The target, a ferritin-like domain-containing protein from a Deltaproteobacteria bacterium: MSASRRVLSEWRNRAEAEYSSAAVAARVVHNLIATGMPRALIHTGQRIVNDELDHAELSLGVWRALGGEGEVQVDVTRLTPPEGPPLLLLAEDVLRAFCVGETVAVPLFAAMRAGAEHPAVLSALERILRDEAVHRAFGWDALEALVALDPAGVPPFMAQRLPEALMSCRKAYVVPHTTQIRLTPEERAAGLIDLHEYEQIVEACVEESILPRFARLGITPAG

The starting design, a 64-residue minibinder: MERMTKEELVSKHLHDNFLQLMLGQDIGNEATSDEGHVEFERLFSIYENTDDEDAYERLDEMLR

Computed backbone of the complex, before any changes:
Amino acid sequence: MSASRRVLSEWRNRAEAEYSSAAVAARVVHNLIATGMPRALIHTGQRIVNDELDHAELSLGVWRALGGEGEVQVDVTRLTPPEGPPLLLLAEDVLRAFCVGETVAVPLFAAMRAGAEHPAVLSALERILRDEAVHRAFGWDALEALVALDPAGVPPFMAQRLPEALMSCRKAYVVPHTTQIRLTPEERAAGLIDLHEYEQIVEACVEESILPRFARLGITPAG
Amino acid sequence: MERMTKEELVSKHLHDNFLQLMLGQDIGNEATSDEGHVEFERLFSIYENTDDEDAYERLDEMLR
């Protein structure tokens, strides 16, 4: 009764996404080791695994504080890692999950915190935001290391895949344009943002951060 | 169990789509095109008024 079903679902889903991100980070750590990446990157990757598990626990804590009851089950069958050459698997994850995904995640979480009023929500979002800045930086550091490892192969690989990665990112956050979906003051205070705000933040982030950062490494979307 | 509101349905799929993006899977999200949006609204009206399971399944698919 204390929070709406939408708010409870949102925080449960955040917890599941955070837990699943730990699995992605763990397979990245494996592939950093398997490709001989610098020890400092490997240690940061290992920290990210722990951070994502901590974030999942924080999000579950918010869910419970807002009236969530019972147990939350994560569908782990979706977490089976892909098979393939370690370098290509690492490059794909660095591209999609970190350079694109984590870079977009920071301004999204910042928008959620800006309207939040509930103490548990504020506490969780402040910790998550602090850590996500490190996760974002890791993605661009790992991209630089990938380029250094294979300067002839990695930039064309990234350029070829970047259009689809950006399209997928946009499609992940775009709502039906004429759908009248409204955010209540209570939902905003609980750390939700307007659904159309996701689209606006993602587009600004792609244009102002993601594309320029790739361009600094000589990588522009192919086609 | 109460039927999902439009807000709940769309919000659920934003997080499912983020998970798919993170895992490296393709995202369709048909409901964002002009044609797809019209069909989304038609199907949601059916679901809302009749709790039609086929309408729900198609809505779920359109948002992926």
């Amino acid at each position: 009764m204390s929070a709406s079903r939408r708010v409870l679902s949102e925080w449960r889903n955040r917890a599941e996404a955070e837990y699943s991100s730990a699995a992605v980070a763990a397979r990245v750590v494996h592939n950093l080791i398997a490709t001989g990446m610098p020890r400092a990157l490997i240690h940061t990757g290992q920290r990210i695994v722990n951070d994502e598990l901590d974030h999942a626990e924080l999000s579950l804590g918010v869910w419970r504080a807002l009236g969530g009851e019972g147990e939350v089950q994560v569908d782990v069958t979706r977490l089976t890692p892909p098979e393939g050459p370690p370098l290509l698997l690492l490059a794909e994850d660095v591209l999609r999950a970190f350079c694109v995904g984590e870079t977009v995640a920071v301004p999204l979480f910042a928008a959620m915190r800006a309207g939040a009023e509930h103490p548990a929500v504020l506490s969780a979002l402040e910790r998550i935001l602090r850590d996500e800045a490190v996760h974002r930086a890791f993605g661009w550091d790992a991209l630089e290391a990938l380029v250094a490892l294979d300067p002839a192969g990695v930039p064309p690989f990234m350029a070829q895949r970047l259009p689809e990665a950006l399209m997928s990112c946009r499609k992940a956050y775009v709502v039906p344009h004429t759908t009248q979906i409204r955010l209540t003051p209570e939902e905003r205070a609980a750390g939700l943002i307007d659904l159309h705000e996701y689209e606006q933040i993602v587009e600004a982030c792609v244009e102002e951060s993601i594309l320029p950062r790739f361009a600094r490494l000589g990588i522009t979307p192919a086609g | 169990m109460e039927r999902m509101t439009k807000e709940e349905l769309v919000s659920k799929h934003l997080h499912d789509n983020f998970l798919q993006l993170m895992l490296g899977q393709d995202i369709g999200n048909e409901a964002t095109s002009d044609e797809g949006h019209v069909e989304f609204e038609r199907l949601f009206s059916i679901y809302e008024n009749t709790d039609d399971e086929d309408a729900y399944e198609r809505l779920d698919e359109m948002l992926r």

The site is largely helical. The binder's first helix runs past target Arg5, Arg6, Ala17, Arg78 and Ala97 and alongside Ser168 to Tyr173, while its second helix meets the target loop from Val174 to Ile181. All structures and binding outcomes here are computed, and none has been measured.

## Candidate 1: Asp16Ser

Binder Asp16, in the first helix, only grazes target Arg78. Bearing the Asp16Ser substitution, the binder is predicted to bind less strongly. No reliable pose emerges. The lost negative charge may matter near that arginine, though so faint a contact explains little.

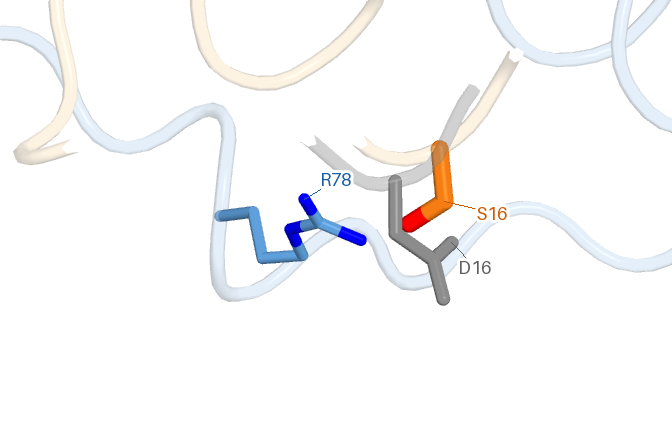
Asp16Ser beside target Arg78, with the old side chain gray, the new one orange and target residues blue. In every panel, a dashed line is a polar contact in that particular model; some don't hold up in repeat predictions, and the text doesn't count them.

## Candidate 2: Glu8Asp and Asp26Thr

Binder Glu8 rests against target Arg5 and Arg6, forming a salt bridge with Arg5. Asp26, in the binder's central loop, sits near the like-charged target Glu164. Here's the predicted takeaway for this pair: binding deteriorates. The binder's placement becomes uncertain. A shorter acid may struggle to reach Arg5, but either substitution could be responsible.

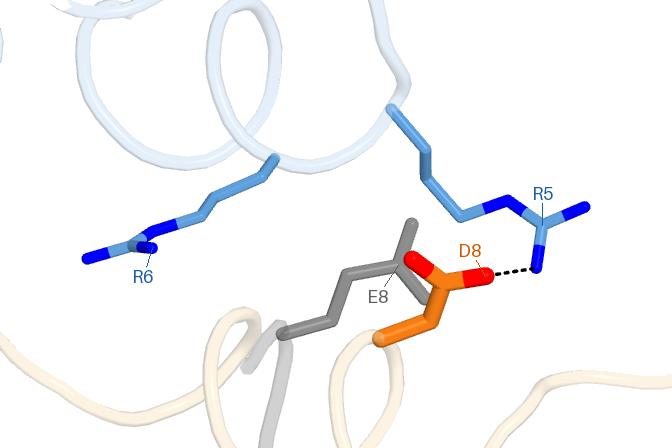
Glu8Asp with target Arg5 and Arg6.

## Candidate 3: Gln20Met

Binder Gln20, in the first helix, brushes target Arg78. The modelled outcome of Gln20Met leaves the complex about as stable as before. Met20 lies against Arg78, and binder Glu41 replaces His37 in hydrogen bonding to target Thr178. The extra packing apparently adds little, and the starting design stays.

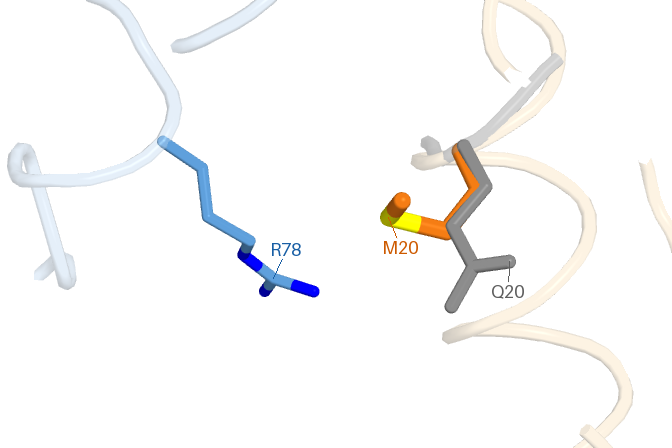
Gln20Met with target Arg78.

## Candidate 4: Leu14Phe

Binder Leu14 nestles against target Tyr173 and Tyr198. Adding Leu14Phe to the binder is expected to make binding weaker. The complex has no dependable pose, perhaps because a rigid ring fits poorly in the space leucine occupies.

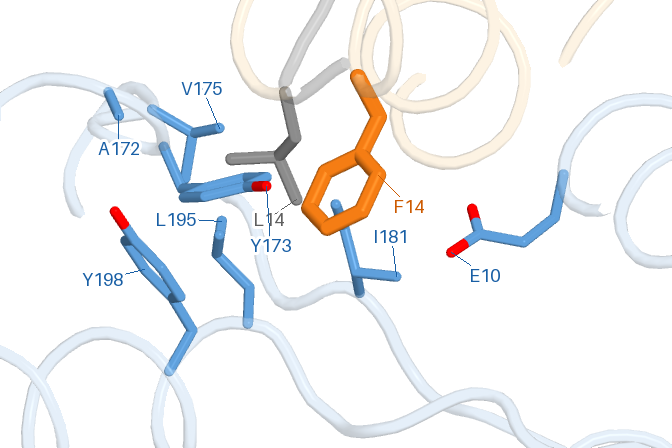
Leu14Phe amid target residues including Tyr173, Val175 and Tyr198.

## Candidate 5: Gly24Leu and Gln25His

Both binder loop residues lightly touch target Arg96, and Gln25 also skims Arg78. With Gly24Leu and Gln25His, predicted binding weakens. No convincing docked arrangement results. The loop may need glycine's flexibility, although histidine's effect cannot be separated out.

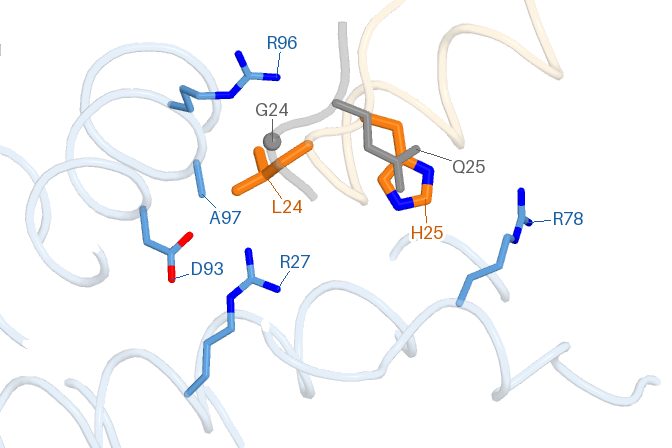
Gly24Leu and Gln25His near target Arg27, Arg78 and Arg96.

## Candidate 6: Gln20Asp and Ser45Glu

Binder Gln20 has only its faint contact with target Arg78, and Ser45, in the second helix, makes no lasting contact. Bearing these substitutions, the binder is predicted to bind far more strongly, and it becomes the best design so far.

The pose shifts, and the backbone of Asp20 hydrogen bonds to target Arg96. Binder Leu14 gains target Ala172 and binder Asn17 engages target Lys171, while some contacts fall away, including binder Leu19 against Arg78. An acid plausibly suits these arginine-rich surroundings. Glu45 stays clear of the target, but neither substitution is tested alone.

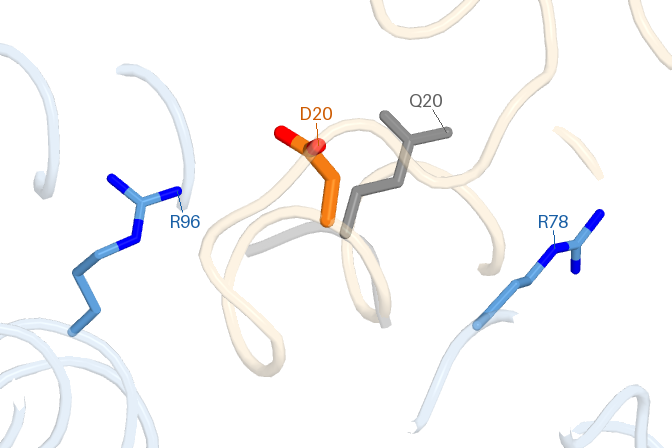
Gln20Asp with target Arg78 and Arg96.

## Candidate 7: Asp20Met and Phe44Tyr

Binder Asp20 holds its backbone bond to target Arg96, and Phe44, in the second helix, leans on target Ile181. The computed takeaway for this pair is that binding deteriorates sharply. The pose moves again: Met20 lies against Arg78 without the Arg96 bond, and Tyr44 has no stable contact. Methionine was no worse than glutamine earlier, so the cost probably comes from losing aspartate, disturbing the Ile181 contact, or both.

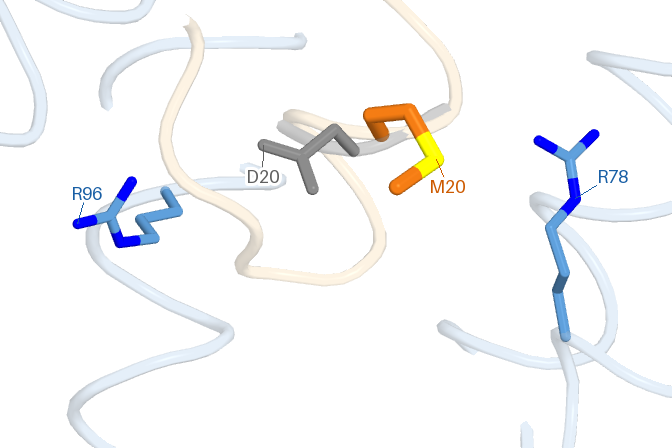
Asp20Met with target Arg78 and Arg96.

## Candidate 8: Thr5Val and Leu23Phe

Binder Thr5, just before the first helix, has no persistent contact. Leu23, at that helix's far end, sits against target Arg78 and Leu79, its backbone bonded to target Arg27. The predicted outcome leaves the complex essentially unchanged in stability, so neither substitution is kept. Val5 grazes target Arg5. Phe23 spreads over target Ser20, Val24, Arg27 and Leu79 but gives up Arg78 and the backbone bond, possibly an even trade.

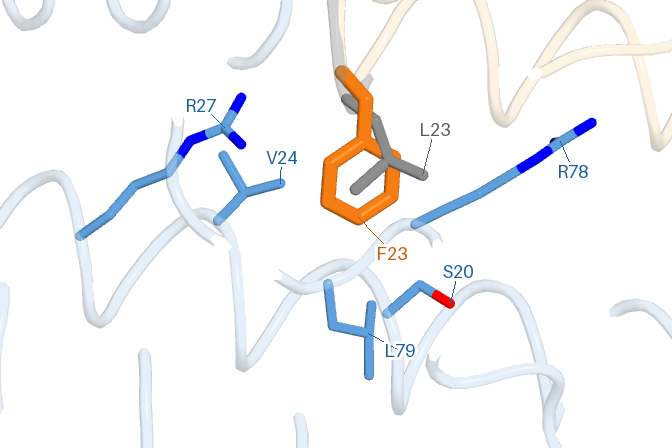
Leu23Phe with target Ser20, Val24, Arg27, Arg78 and Leu79.

## Candidate 9: Leu23Ile and Gln25Pro

Binder Leu23 contacts target Arg27, Arg78 and Leu79, while Gln25 now hydrogen bonds to the backbone of target Thr80. Adding Leu23Ile and Gln25Pro should, by prediction, make binding tighter, and both are carried forward. Ile23 retains leucine's contacts and adds target Ser20, whereas Pro25 loses the Thr80 bond. A snugger hydrophobic fit, a stiffer loop or both could account for the gain.

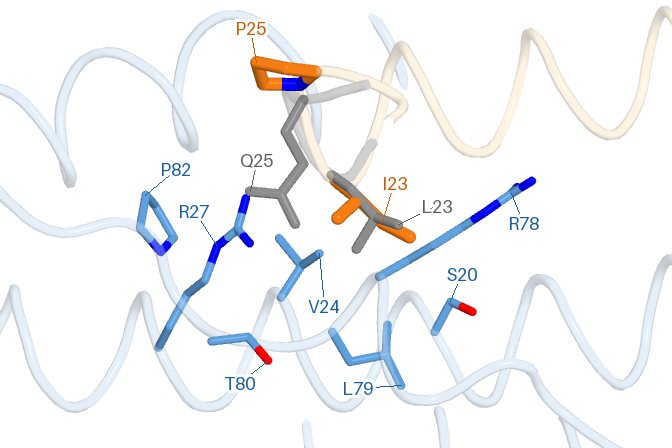
Leu23Ile and Gln25Pro near target Ser20, Arg27, Arg78, Leu79 and Thr80.

## Candidate 10: Ile23Glu and Gly24Tyr

Binder Ile23 rests on target Ser20, Arg78 and Leu79, and Gly24 has no regular partner. With Ile23Glu and Gly24Tyr, modelled binding weakens greatly. Glu23 forms a salt bridge with Arg78, and Tyr24 reaches target Pro82 and Glu92, but the backbone bonds to target Arg27 from position 23 and to Arg96 from Asp20 disappear. A charge beside Leu79 may be costly, or the loop may again miss its glycine.

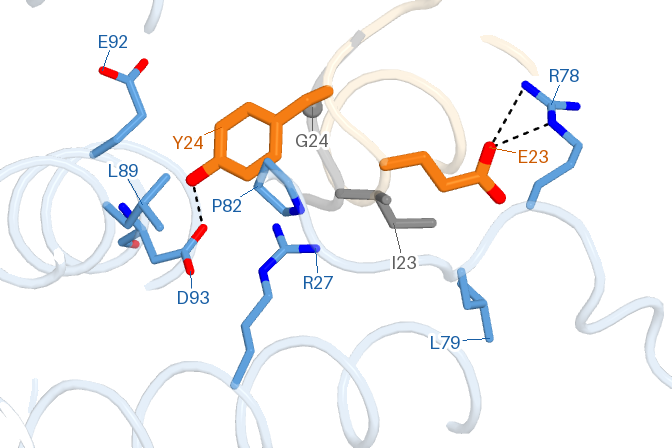
Ile23Glu and Gly24Tyr near target Arg78, Leu79, Pro82 and Glu92.

## Candidate 11: Asn49Arg

Binder Asn49, in the second helix, hydrogen bonds to target Gln180. Bearing the Asn49Arg substitution, the binder is expected to bind much less strongly. Arg49 finds no consistent partner, suggesting that a short, neutral amide serves here in a way a long, charged side chain cannot.

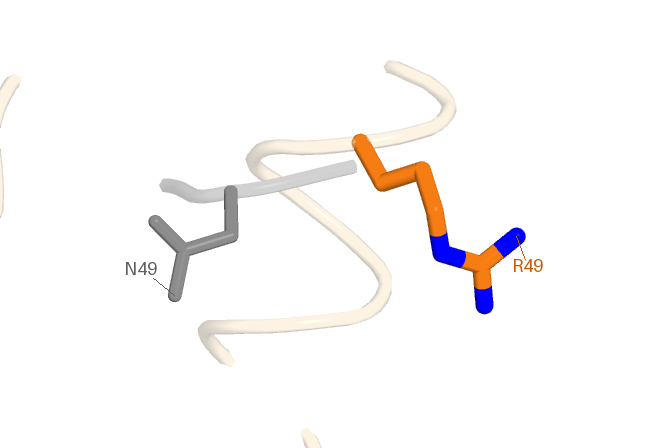
Asn49Arg, with the old binder laid onto the new pose and no target residue close enough to be drawn.

## Candidate 12: Val10Asp and Asn29Trp

Binder Val10, in the first helix, touches target Ile181, while Asn29, in the loop, no longer has a lasting contact. Here's the predicted takeaway: binding holds steady, and the pair is set aside. Asp10 still meets Ile181, Trp29 engages nothing consistently, and binder Asp26 gains target Arg78. Position 10 seems tolerant even of charge.

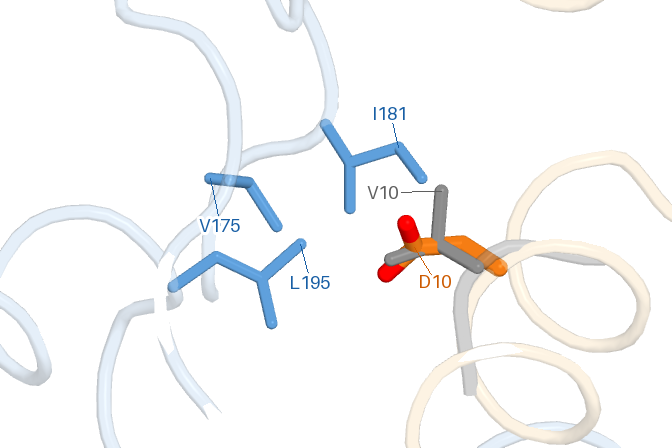
Val10Asp with target Val175, Ile181 and Leu195.

## Candidate 13: Leu19Phe

Binder Leu19, in the first helix, makes glancing contact with target Glu16, Ala17, Ser20 and Arg78. The computed outcome of Leu19Phe is a greatly destabilized complex. No trustworthy pose remains to explain why, though a large, wholly nonpolar ring may sit badly among these mostly polar neighbors.

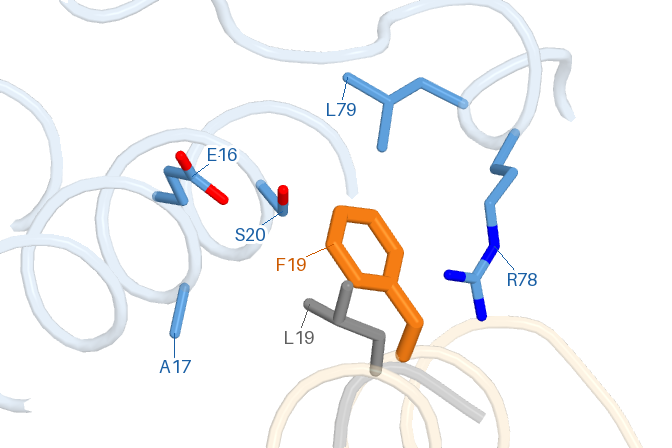
Leu19Phe with target Glu16, Ala17, Ser20, Arg78 and Leu79.

## Candidate 14: Val10Leu and Leu19Tyr

Binder Val10 lies against target Ile181, and Leu19 skims the same mostly polar patch. Adding Val10Leu and Leu19Tyr is predicted to make binding about the same, so the best design so far stays. Leu10 adds target Val175. Tyr19 hydrogen bonds to target Ser20 and the backbone of Glu16, while binder Ile23 loses Arg78. Ring size alone therefore seems not to explain the phenylalanine result: the hydroxyl may pay for the bulk, though Leu10 could also compensate.

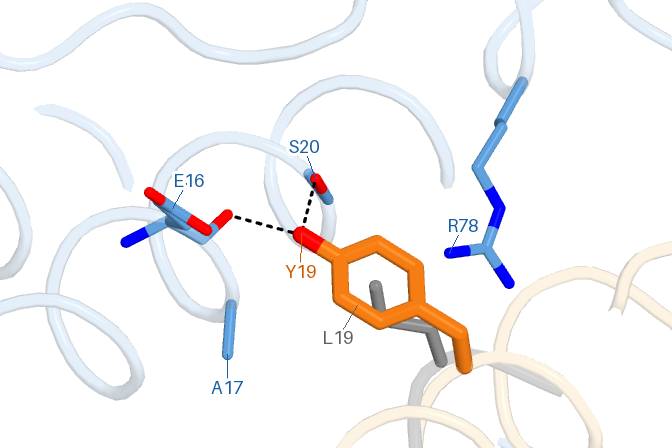
Leu19Tyr with target Glu16, Ala17, Ser20 and Arg78.

## Candidate 15: Glu41Trp

Binder Glu41, in the second helix, rests on target Pro176. With Glu41Trp, predicted binding improves, and the substitution is kept. Trp41 covers both Val175 and Pro176, although binder Glu48 loses a hydrogen bond to target Thr179. A broad aromatic face probably suits this nonpolar stretch better than a carboxylate does.

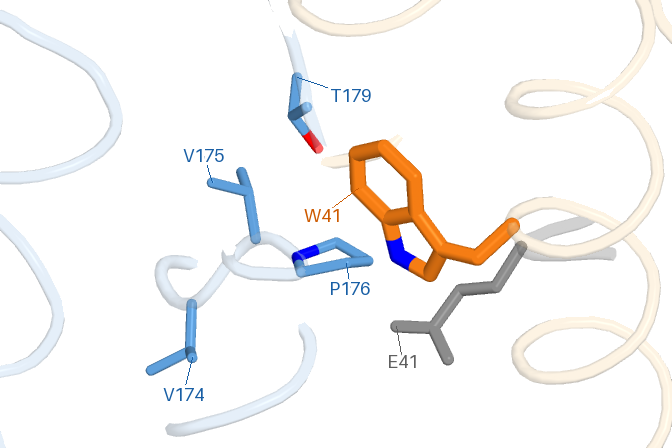
Glu41Trp with target Val174, Val175, Pro176 and Thr179.

## What the predictions favor

The best design overall carries Gln20Asp, Leu23Ile, Gln25Pro, Glu41Trp and Ser45Glu. It is predicted to bind far more strongly than the starting design, with a confidently modelled interface.

Its sequence: MERMTKEELVSKHLHDNFLDLMIGPDIGNEATSDEGHVEFWRLFEIYENTDDEDAYERLDEMLR

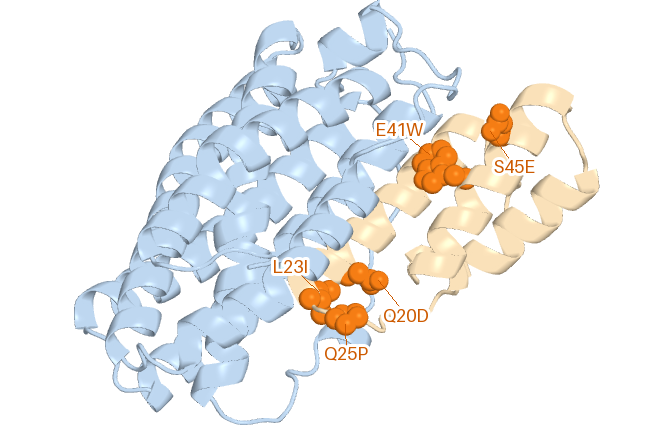
The whole final complex, with the target pale blue, the binder pale orange and side chains that differ from the start as orange spheres.

Along the binder's first helix, the predictions favor acids facing the target's arginines: Glu8 at Arg5, Asp16 near Arg78 and Asp20 near Arg96. They also favor leucine at binder position 14, against target Tyr173, and a hydrophobic residue at 23, against target Leu79, followed by Gly24 and Pro25. The evidence for positions 8, 20 and 23 to 25 rests on paired substitutions.

On the binder's second helix, they favor tryptophan at 41 over target Val175 and Pro176, and asparagine at 49 for target Gln180. Keeping Phe44 against target Ile181 looks prudent, while binder positions 5, 10 and 29 appear forgiving.

The clearest things to avoid in the binder are phenylalanine at 14 or 19, serine at 16 and arginine at 49. Bulk at 24 and an acid at 23 are also suspect, since a new salt bridge and extra packing there do not make up for what is lost in the predicted complex.